The most distinctive residue at this site is a phenylalanine in a loop of the target, an MmcQ/YjbR family DNA-binding protein from Paenibacillaceae. Facing it is a helical minibinder of 73 residues. All structures and binding outcomes described here are computed, not measured.

Target sequence: MKAADSPAQTWIAYCLNKKGAALVYPFGADIPVVSVGGKMFASFKDSFMNVKCDPHKAAELREQYAEVTPGYYMNKRHWNSIDLTGRLTKEEVAAWIDHSYELIFQSLKKDVREAIRSL

Starting binder: MEDMIERMFGRYLGRISPRIYRLIERAFDNGALALLELYRRALENPEKREEVRREAAEYGLAEEFFEALEEER

Folding the sequences together gives this model.
Amino acid sequence: MKAADSPAQTWIAYCLNKKGAALVYPFGADIPVVSVGGKMFASFKDSFMNVKCDPHKAAELREQYAEVTPGYYMNKRHWNSIDLTGRLTKEEVAAWIDHSYELIFQSLKKDVREAIRSL
Amino acid sequence: MEDMIERMFGRYLGRISPRIYRLIERAFDNGALALLELYRRALENPEKREEVRREAAEYGLAEEFFEALEEER
Repeated sequence: MKAADSPAQTWIAYCLNKKGAALVYPFGADIPVVSVGGKMFASFKDSFMNVKCDPHKAAELREQYAEVTPGYYMNKRHWNSIDLTGRLTKEEVAAWIDHSYELIFQSLKKDVREAIRSL
Repeated sequence: MEDMIERMFGRYLGRISPRIYRLIERAFDNGALALLELYRRALENPEKREEVRREAAEYGLAEEFFEALEEER
């Protein structure tokens, strides 16, 4: 297996650069999950990434991008599935990861948020 | 493609109430990984449910789930 060439590996590394991010495998070794404060903000399976999204924005993205579909096996209003092998720019994917991170971060208890900000 | 709820809870989905299922869905929606693991442990080990419940209560978690499990007995 090529260690650095998969789109998922690239984006897992991007996720892990966020403050408080941790790589975990609660659904099995083939589904890497990145969490912050114990809550998932991204998961990866095959060429797909799942991220949380504001429900109005999620609907807009699905209309704009063929690579964006309702979160498979998750709450479809709040999670999008992103095909990382498509024609998305790196800036688009990064922005959607950032959005998910922020949504999950803001859902954490205040003391957990303050601890993460101190890192 | 694989359903993550089925992957983690598939052995139990035909044997839990709709109320329990909705609690699991809500935990997934919130990305609440510790809560999901507590749910899985409680379902996998019925004989250890009180121990898991006490552990969850220490963190202020999951009481609604355990109340639902008691109502199903």

That phenylalanine is target F27, and at the start binder M4, R7 and M8 in helix 1 and F28 in helix 2 all lie against it. Nearby, binder D29 hydrogen bonds to target K52, H78 and W79, while binder G31 and L33 make backbone hydrogen bonds with target M40 and G38. Each design adds mutations to the baseline, meaning the best binder so far. Mutations are always in the binder.

## Design 1: E2D, R7A, L33P

With E2D, R7A and L33P, predicted affinity falls sharply, and no reliable bound structure emerges. Binder E2 only grazes the target, but R7 hydrogen bonds to the backbone of target F27, packs against F27 and I31, and forms a salt bridge with D30. Alanine keeps little of that. Binder L33, in helix 3, touches target P26 and M40 and pairs with the G38 backbone, whereas proline lacks an amide hydrogen and can distort a helix. Either loss could explain the result.

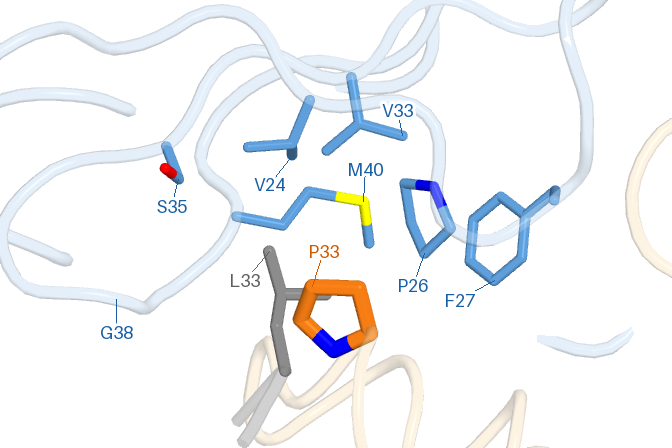
L33P near target P26, G38 and M40, with the old side chain in gray, the new one in orange and target residues in blue. Each close-up shows one of several predicted models, with close polar atoms joined by dashes; only those that persist from model to model count as bonds in the text.

## Design 2: M1I

M1I leaves predicted affinity about the same, so the baseline stands. The binder's terminal methionine rests on target Y72 and Y73. Isoleucine keeps Y72, adds a backbone hydrogen bond to it and gives up Y73. Elsewhere, binder Y59 gains a backbone hydrogen bond to target K109, but the reshuffle brings no net benefit.

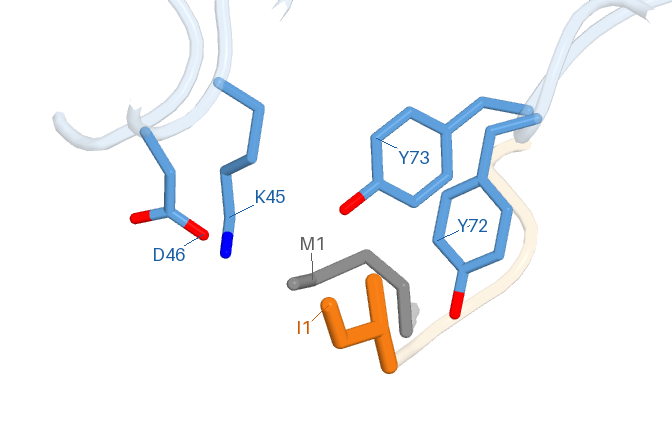
M1I beside target Y72 and Y73.

## Design 3: D3S, F28L, D29K

The combination of D3S, F28L and D29K underperforms badly in silico, with no trustworthy pose. In the baseline, binder D3 leans on target Y73 and F28 on target F27. Binder D29, in helix 2, hydrogen bonds to target H78 and W79 and reaches K52 through its backbone. Replacing that short acceptor with a long, positive side chain near a lysine is a plausible cause, though the mutations are not separated here.

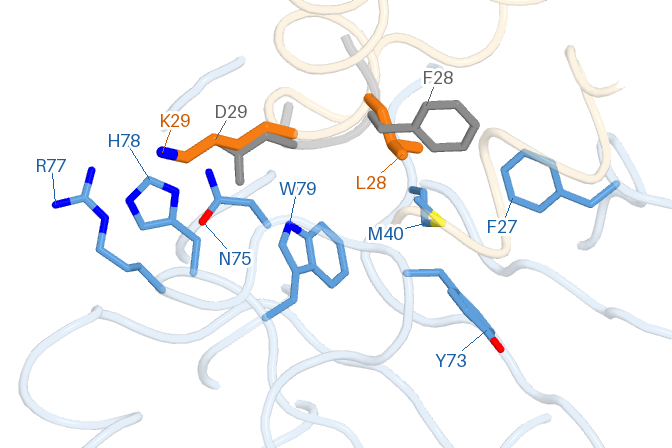
D29K and F28L, laid onto the earlier design's pose, near target F27, H78 and W79.

## Design 4: F28L

With F28L alone, the modelled interaction gets stronger, and this becomes the baseline. Leucine keeps the contact with target F27 and adds M74, while binder L33 now reaches F27 too. A smaller, branched side chain may let the hydrophobic surfaces settle together better than a flat ring does. This also points to D3S or D29K as the trouble in design 3.

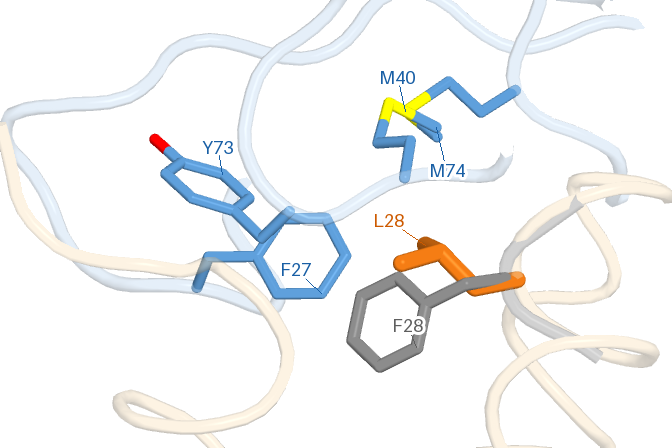
F28L next to target F27 and M74.

## Design 5: I5H, N30H

Introducing I5H and N30H makes the modelled interaction much weaker. Binder position 5, in helix 1, has no lasting target contact with either residue, and binder position 30 only brushes target K39, K52 and I104 before and after. The contacts don't explain the drop. The histidines might disturb the binder's own packing or the turn after helix 2.

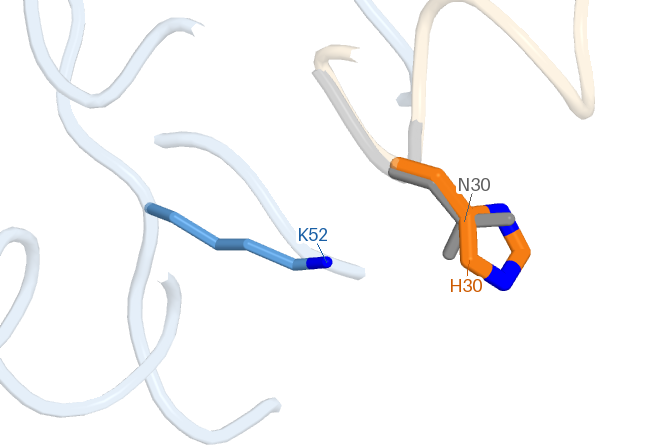
N30H near target K52.

## Design 6: M4F, A32D

Predicted affinity rises with M4F and A32D, and both are carried forward. Binder M4 touches target F27, Y73 and M74, and phenylalanine extends that reach to I31 and S43, as expected of a broad ring on a mostly hydrophobic patch. In the binder's loop, A32 hardly meets target G38 and K39, whereas aspartate packs against K39 and offers it an opposite charge. The gain could come from either mutation or both.

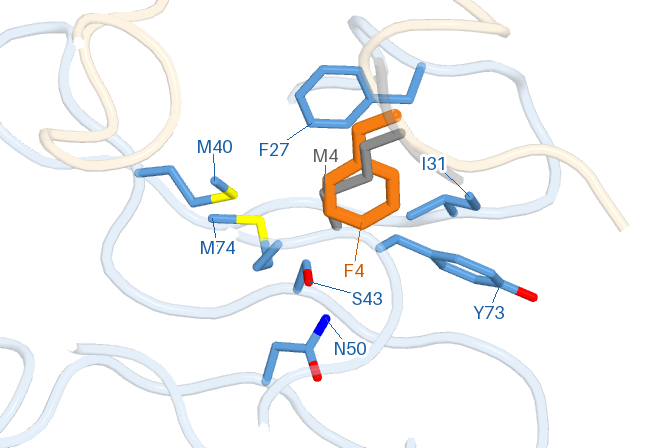
M4F among target F27, I31, S43, Y73 and M74.

## Design 7: R7K, L33K

R7K with L33K sends predicted affinity far down and leaves no credible model of the complex. Lysine keeps the charge at binder position 7 but lacks arginine's flat, multi-donor tip, which may be needed to serve both target D30 and the F27 backbone. At binder position 33, a charge replaces a leucine lying against nonpolar target P26, F27 and M40. As in design 1, these positions change together, so their effects can't be told apart.

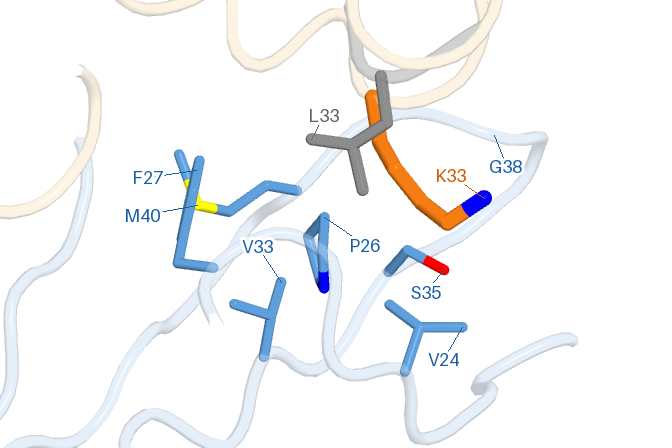
L33K near target P26, F27 and M40.

## Design 8: I20V, D32R

The design carrying I20V and D32R underperforms the baseline in silico. Binder position 20, in helix 2, stays away from the target either way. Arginine at binder position 32 still packs against target K39, but now puts two positive charges side by side. Repulsion is the likelier explanation, although I20V is not ruled out.

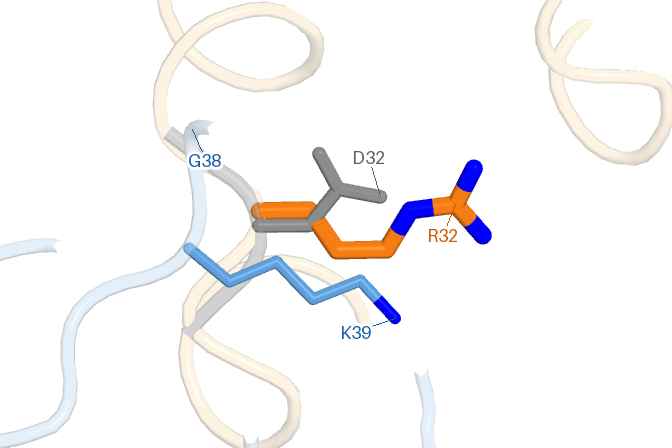
D32R beside target G38 and K39.

## Design 9: D3S, F4L, A34E

Together, D3S, F4L and A34E make no clear difference to the modelled interaction, and none is kept. Serine touches target Y73 as aspartate does. Leucine at binder position 4 loses target S43 but holds F27, I31, Y73 and M74, so an aromatic ring seems optional. Binder E34 comes to rest on target G38, while binder D32 slips off K39. With D3S tolerated here, D29K becomes the main suspect in design 3.

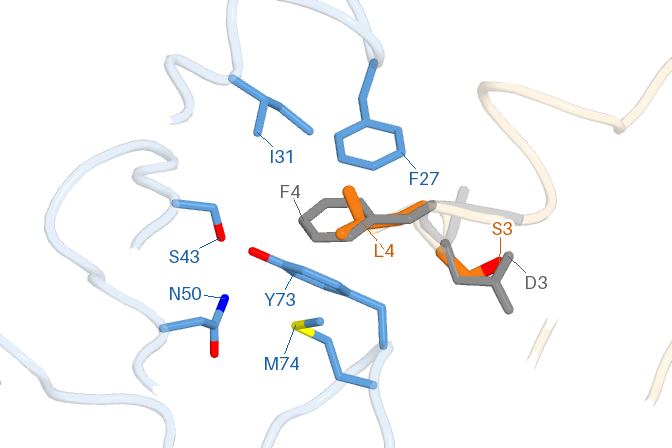
F4L and D3S near target F27, I31, Y73 and M74.

## Design 10: D32L

D32L weakens the modelled interaction. Leucine still lies against target K39, but the negative charge is gone, and neighboring binder L33 loses its backbone hydrogen bond with target G38. Since the arginine design also falls behind, simply touching K39 appears insufficient. Aspartate may suit both the lysine's charge and the shape of the loop leading into helix 3.

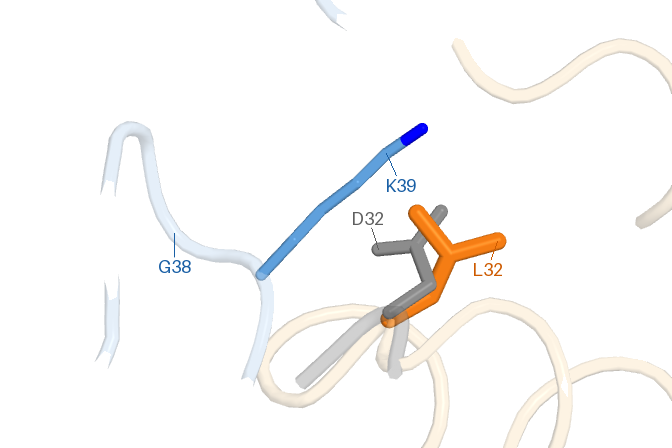
D32L beside target G38 and K39.

## Design 11: L61D

L61D outperforms the baseline in silico and is carried forward. Neither leucine nor aspartate makes a consistent target contact from this binder loop, so the contacts offer no explanation. A more favorable loop conformation or longer-range attraction to the target's lysines is possible, but both are guesses.

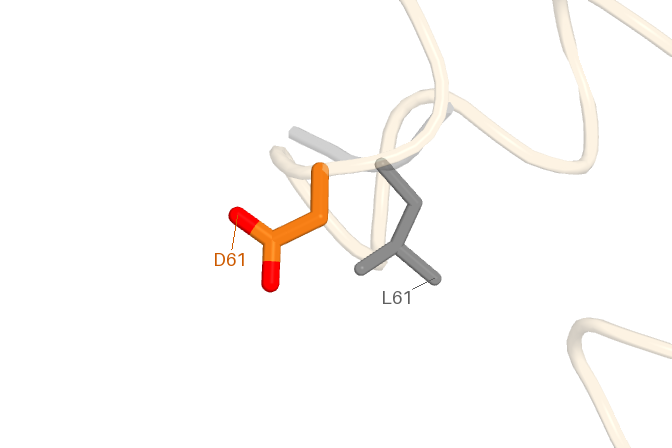
L61D, with the old binder laid onto the new pose and no target residue close enough to be drawn.

## Design 12: F4H, M8E, E58D

Under F4H, M8E and E58D, predicted affinity drops steeply. Histidine at binder position 4 keeps target F27, I31 and Y73 and pairs with the Y73 backbone, but loses M40, S43 and M74. Binder E8 still touches target F27, now with a charged side chain, and binder R7 and L28 stop packing on that ring. Making this hydrophobic cluster polar probably costs far more than binder D58, in helix 4, earns from its new backbone hydrogen bond to target K109.

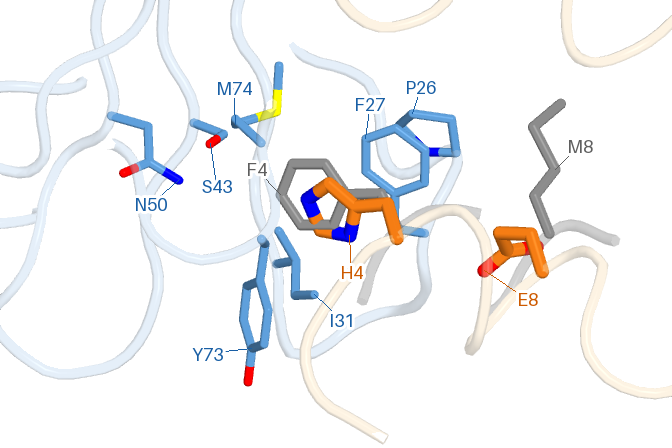
F4H and M8E near target F27, I31, Y73 and M74.

## Design 13: M1F, F4K

The modelled interaction gets weaker with M1F and F4K. Binder position 1 packs against target Y73 with either residue. Lysine at binder position 4 retains only target F27 and M74, giving up I31, M40, S43 and Y73. F4K is therefore the likelier cause, presumably because a slender, charged side chain covers this patch poorly.

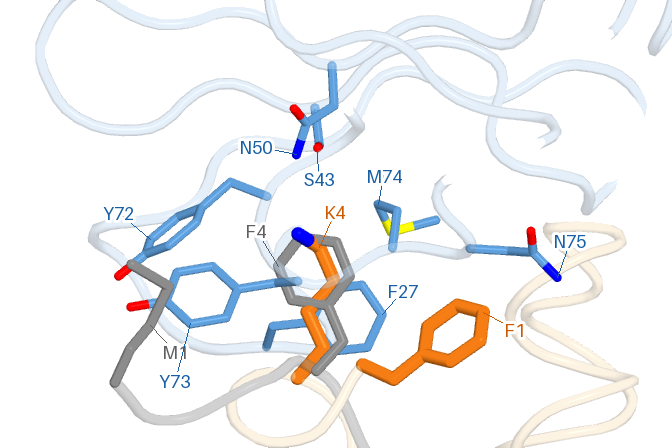
F4K and M1F near target F27, Y73 and M74.

## Design 14: I20V, A34V, Y39F

I20V, A34V and Y39F raise predicted affinity, and all three join the baseline. Binder positions 20 and 39 make no sustained target contact before or after. At binder position 34, in helix 3, alanine's backbone hydrogen bond with target G38 gives way to valine packing on it; glycine leaves room for a neighbor's side chain. Binder D61 also gains a salt bridge with target K109. No single mutation can take the credit, though the presence of I20V here makes D32R more suspect in design 8.

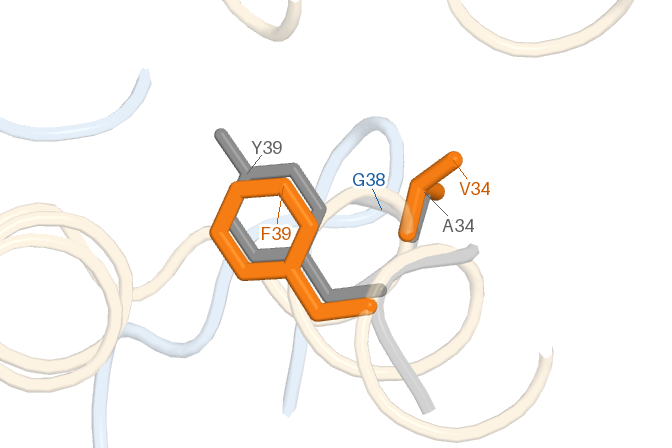
A34V and Y39F, with target G38.

## Design 15: R7W

On its own, R7W lowers predicted affinity. Tryptophan packs against target P26, F27 and G28, but gives up the salt bridge to D30, the hydrogen bond to the F27 backbone and the contact with I31. Binder L28 and L33 also lose touch with target F27. Although the mutation removes a like charge near target K45, bulk apparently can't replace arginine's polar contacts and fit, which agrees with the alanine and lysine designs.

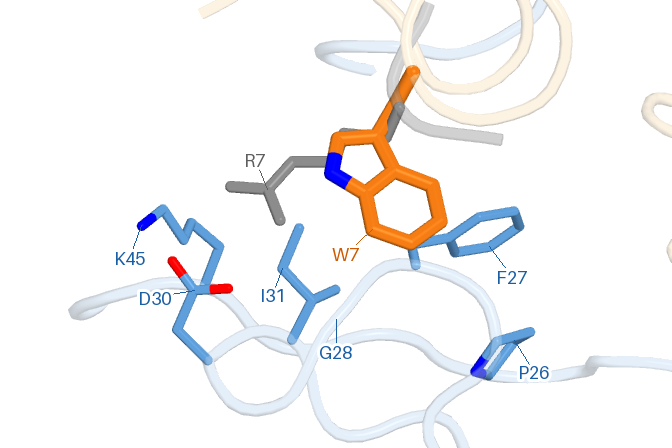
R7W near target P26, F27, G28 and D30.

## Design 16: M1D

Predicted affinity holds steady with M1D, which is not adopted. Binder M1 lies against target K45 and Y73, while aspartate leaves K45 and both touches and hydrogen bonds to Y73. With isoleucine also neutral, this terminal position seems to contribute little, perhaps because it is flexible and exposed.

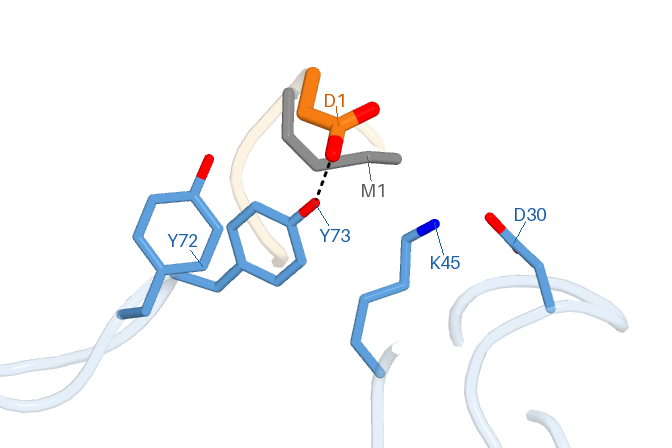
M1D near target K45 and Y73.

## Design 17: D3S, F4L

D3S and F4L perform on a par with the baseline in silico, so it stays unchanged. Binder S3 only skims target Y73. Leucine at binder position 4 loses target M40 and the backbone hydrogen bond with Y73, but again keeps F27, I31, Y73 and M74. The salt bridge from binder D61 to target K109 also disappears without clear cost, suggesting that it is not essential.

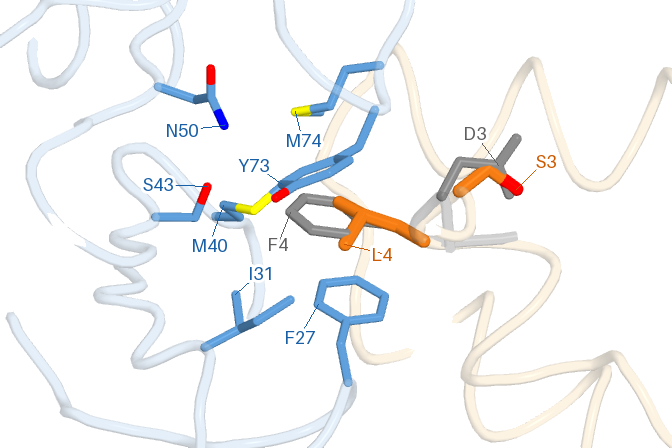
F4L and D3S near target F27, I31, M40, Y73 and M74.

## What the predictions favor

The best binder overall is design 14, which carries M4F, I20V, F28L, A32D, A34V, Y39F and L61D. It far outperforms the starting binder in silico, and its interface is predicted with confidence.

Final binder: MEDFIERMFGRYLGRISPRVYRLIERALDNGDLVLLELFRRALENPEKREEVRREAAEYGDAEEFFEALEEER

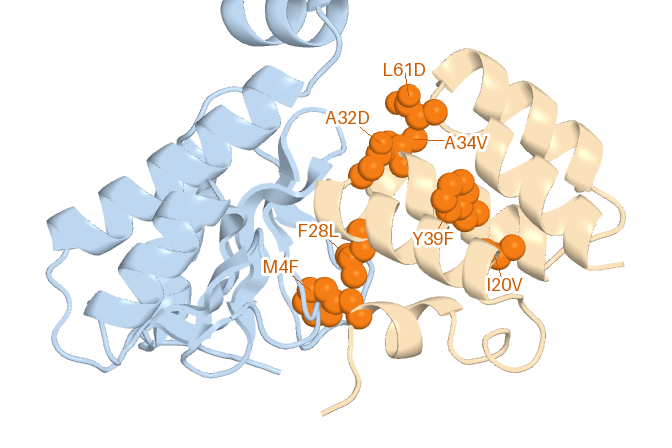
The final complex, with the target in pale blue, the binder in pale orange and side chains that differ from the start as orange spheres.

The predictions favor a hydrophobic cluster around target F27, extending over I31, M40, Y73 and M74. Binder position 4 suits phenylalanine or leucine, and position 28 does better with leucine than phenylalanine. Binder M8 and L33 complete the cluster and seem best left nonpolar, though neither is tested alone.

Around the rim, the models favor binder R7 for target D30 and the F27 backbone, binder D29 for target H78 and W79, and binder D32 beside target K39. The backbone pairing of binder G31 and L33 with target M40 and G38 looks worth preserving. Aspartate at binder position 61 helps for reasons that remain unclear, valine at 34 is favored only as part of a group, and positions 1 and 3 are forgiving.

On this computed evidence, avoid polar or charged residues at binder positions 4, 8 and 33, proline at 33, the I5H and N30H pair, replacing R7, leucine at 32, and positive charges at 29 or 32, where the target already presents lysines.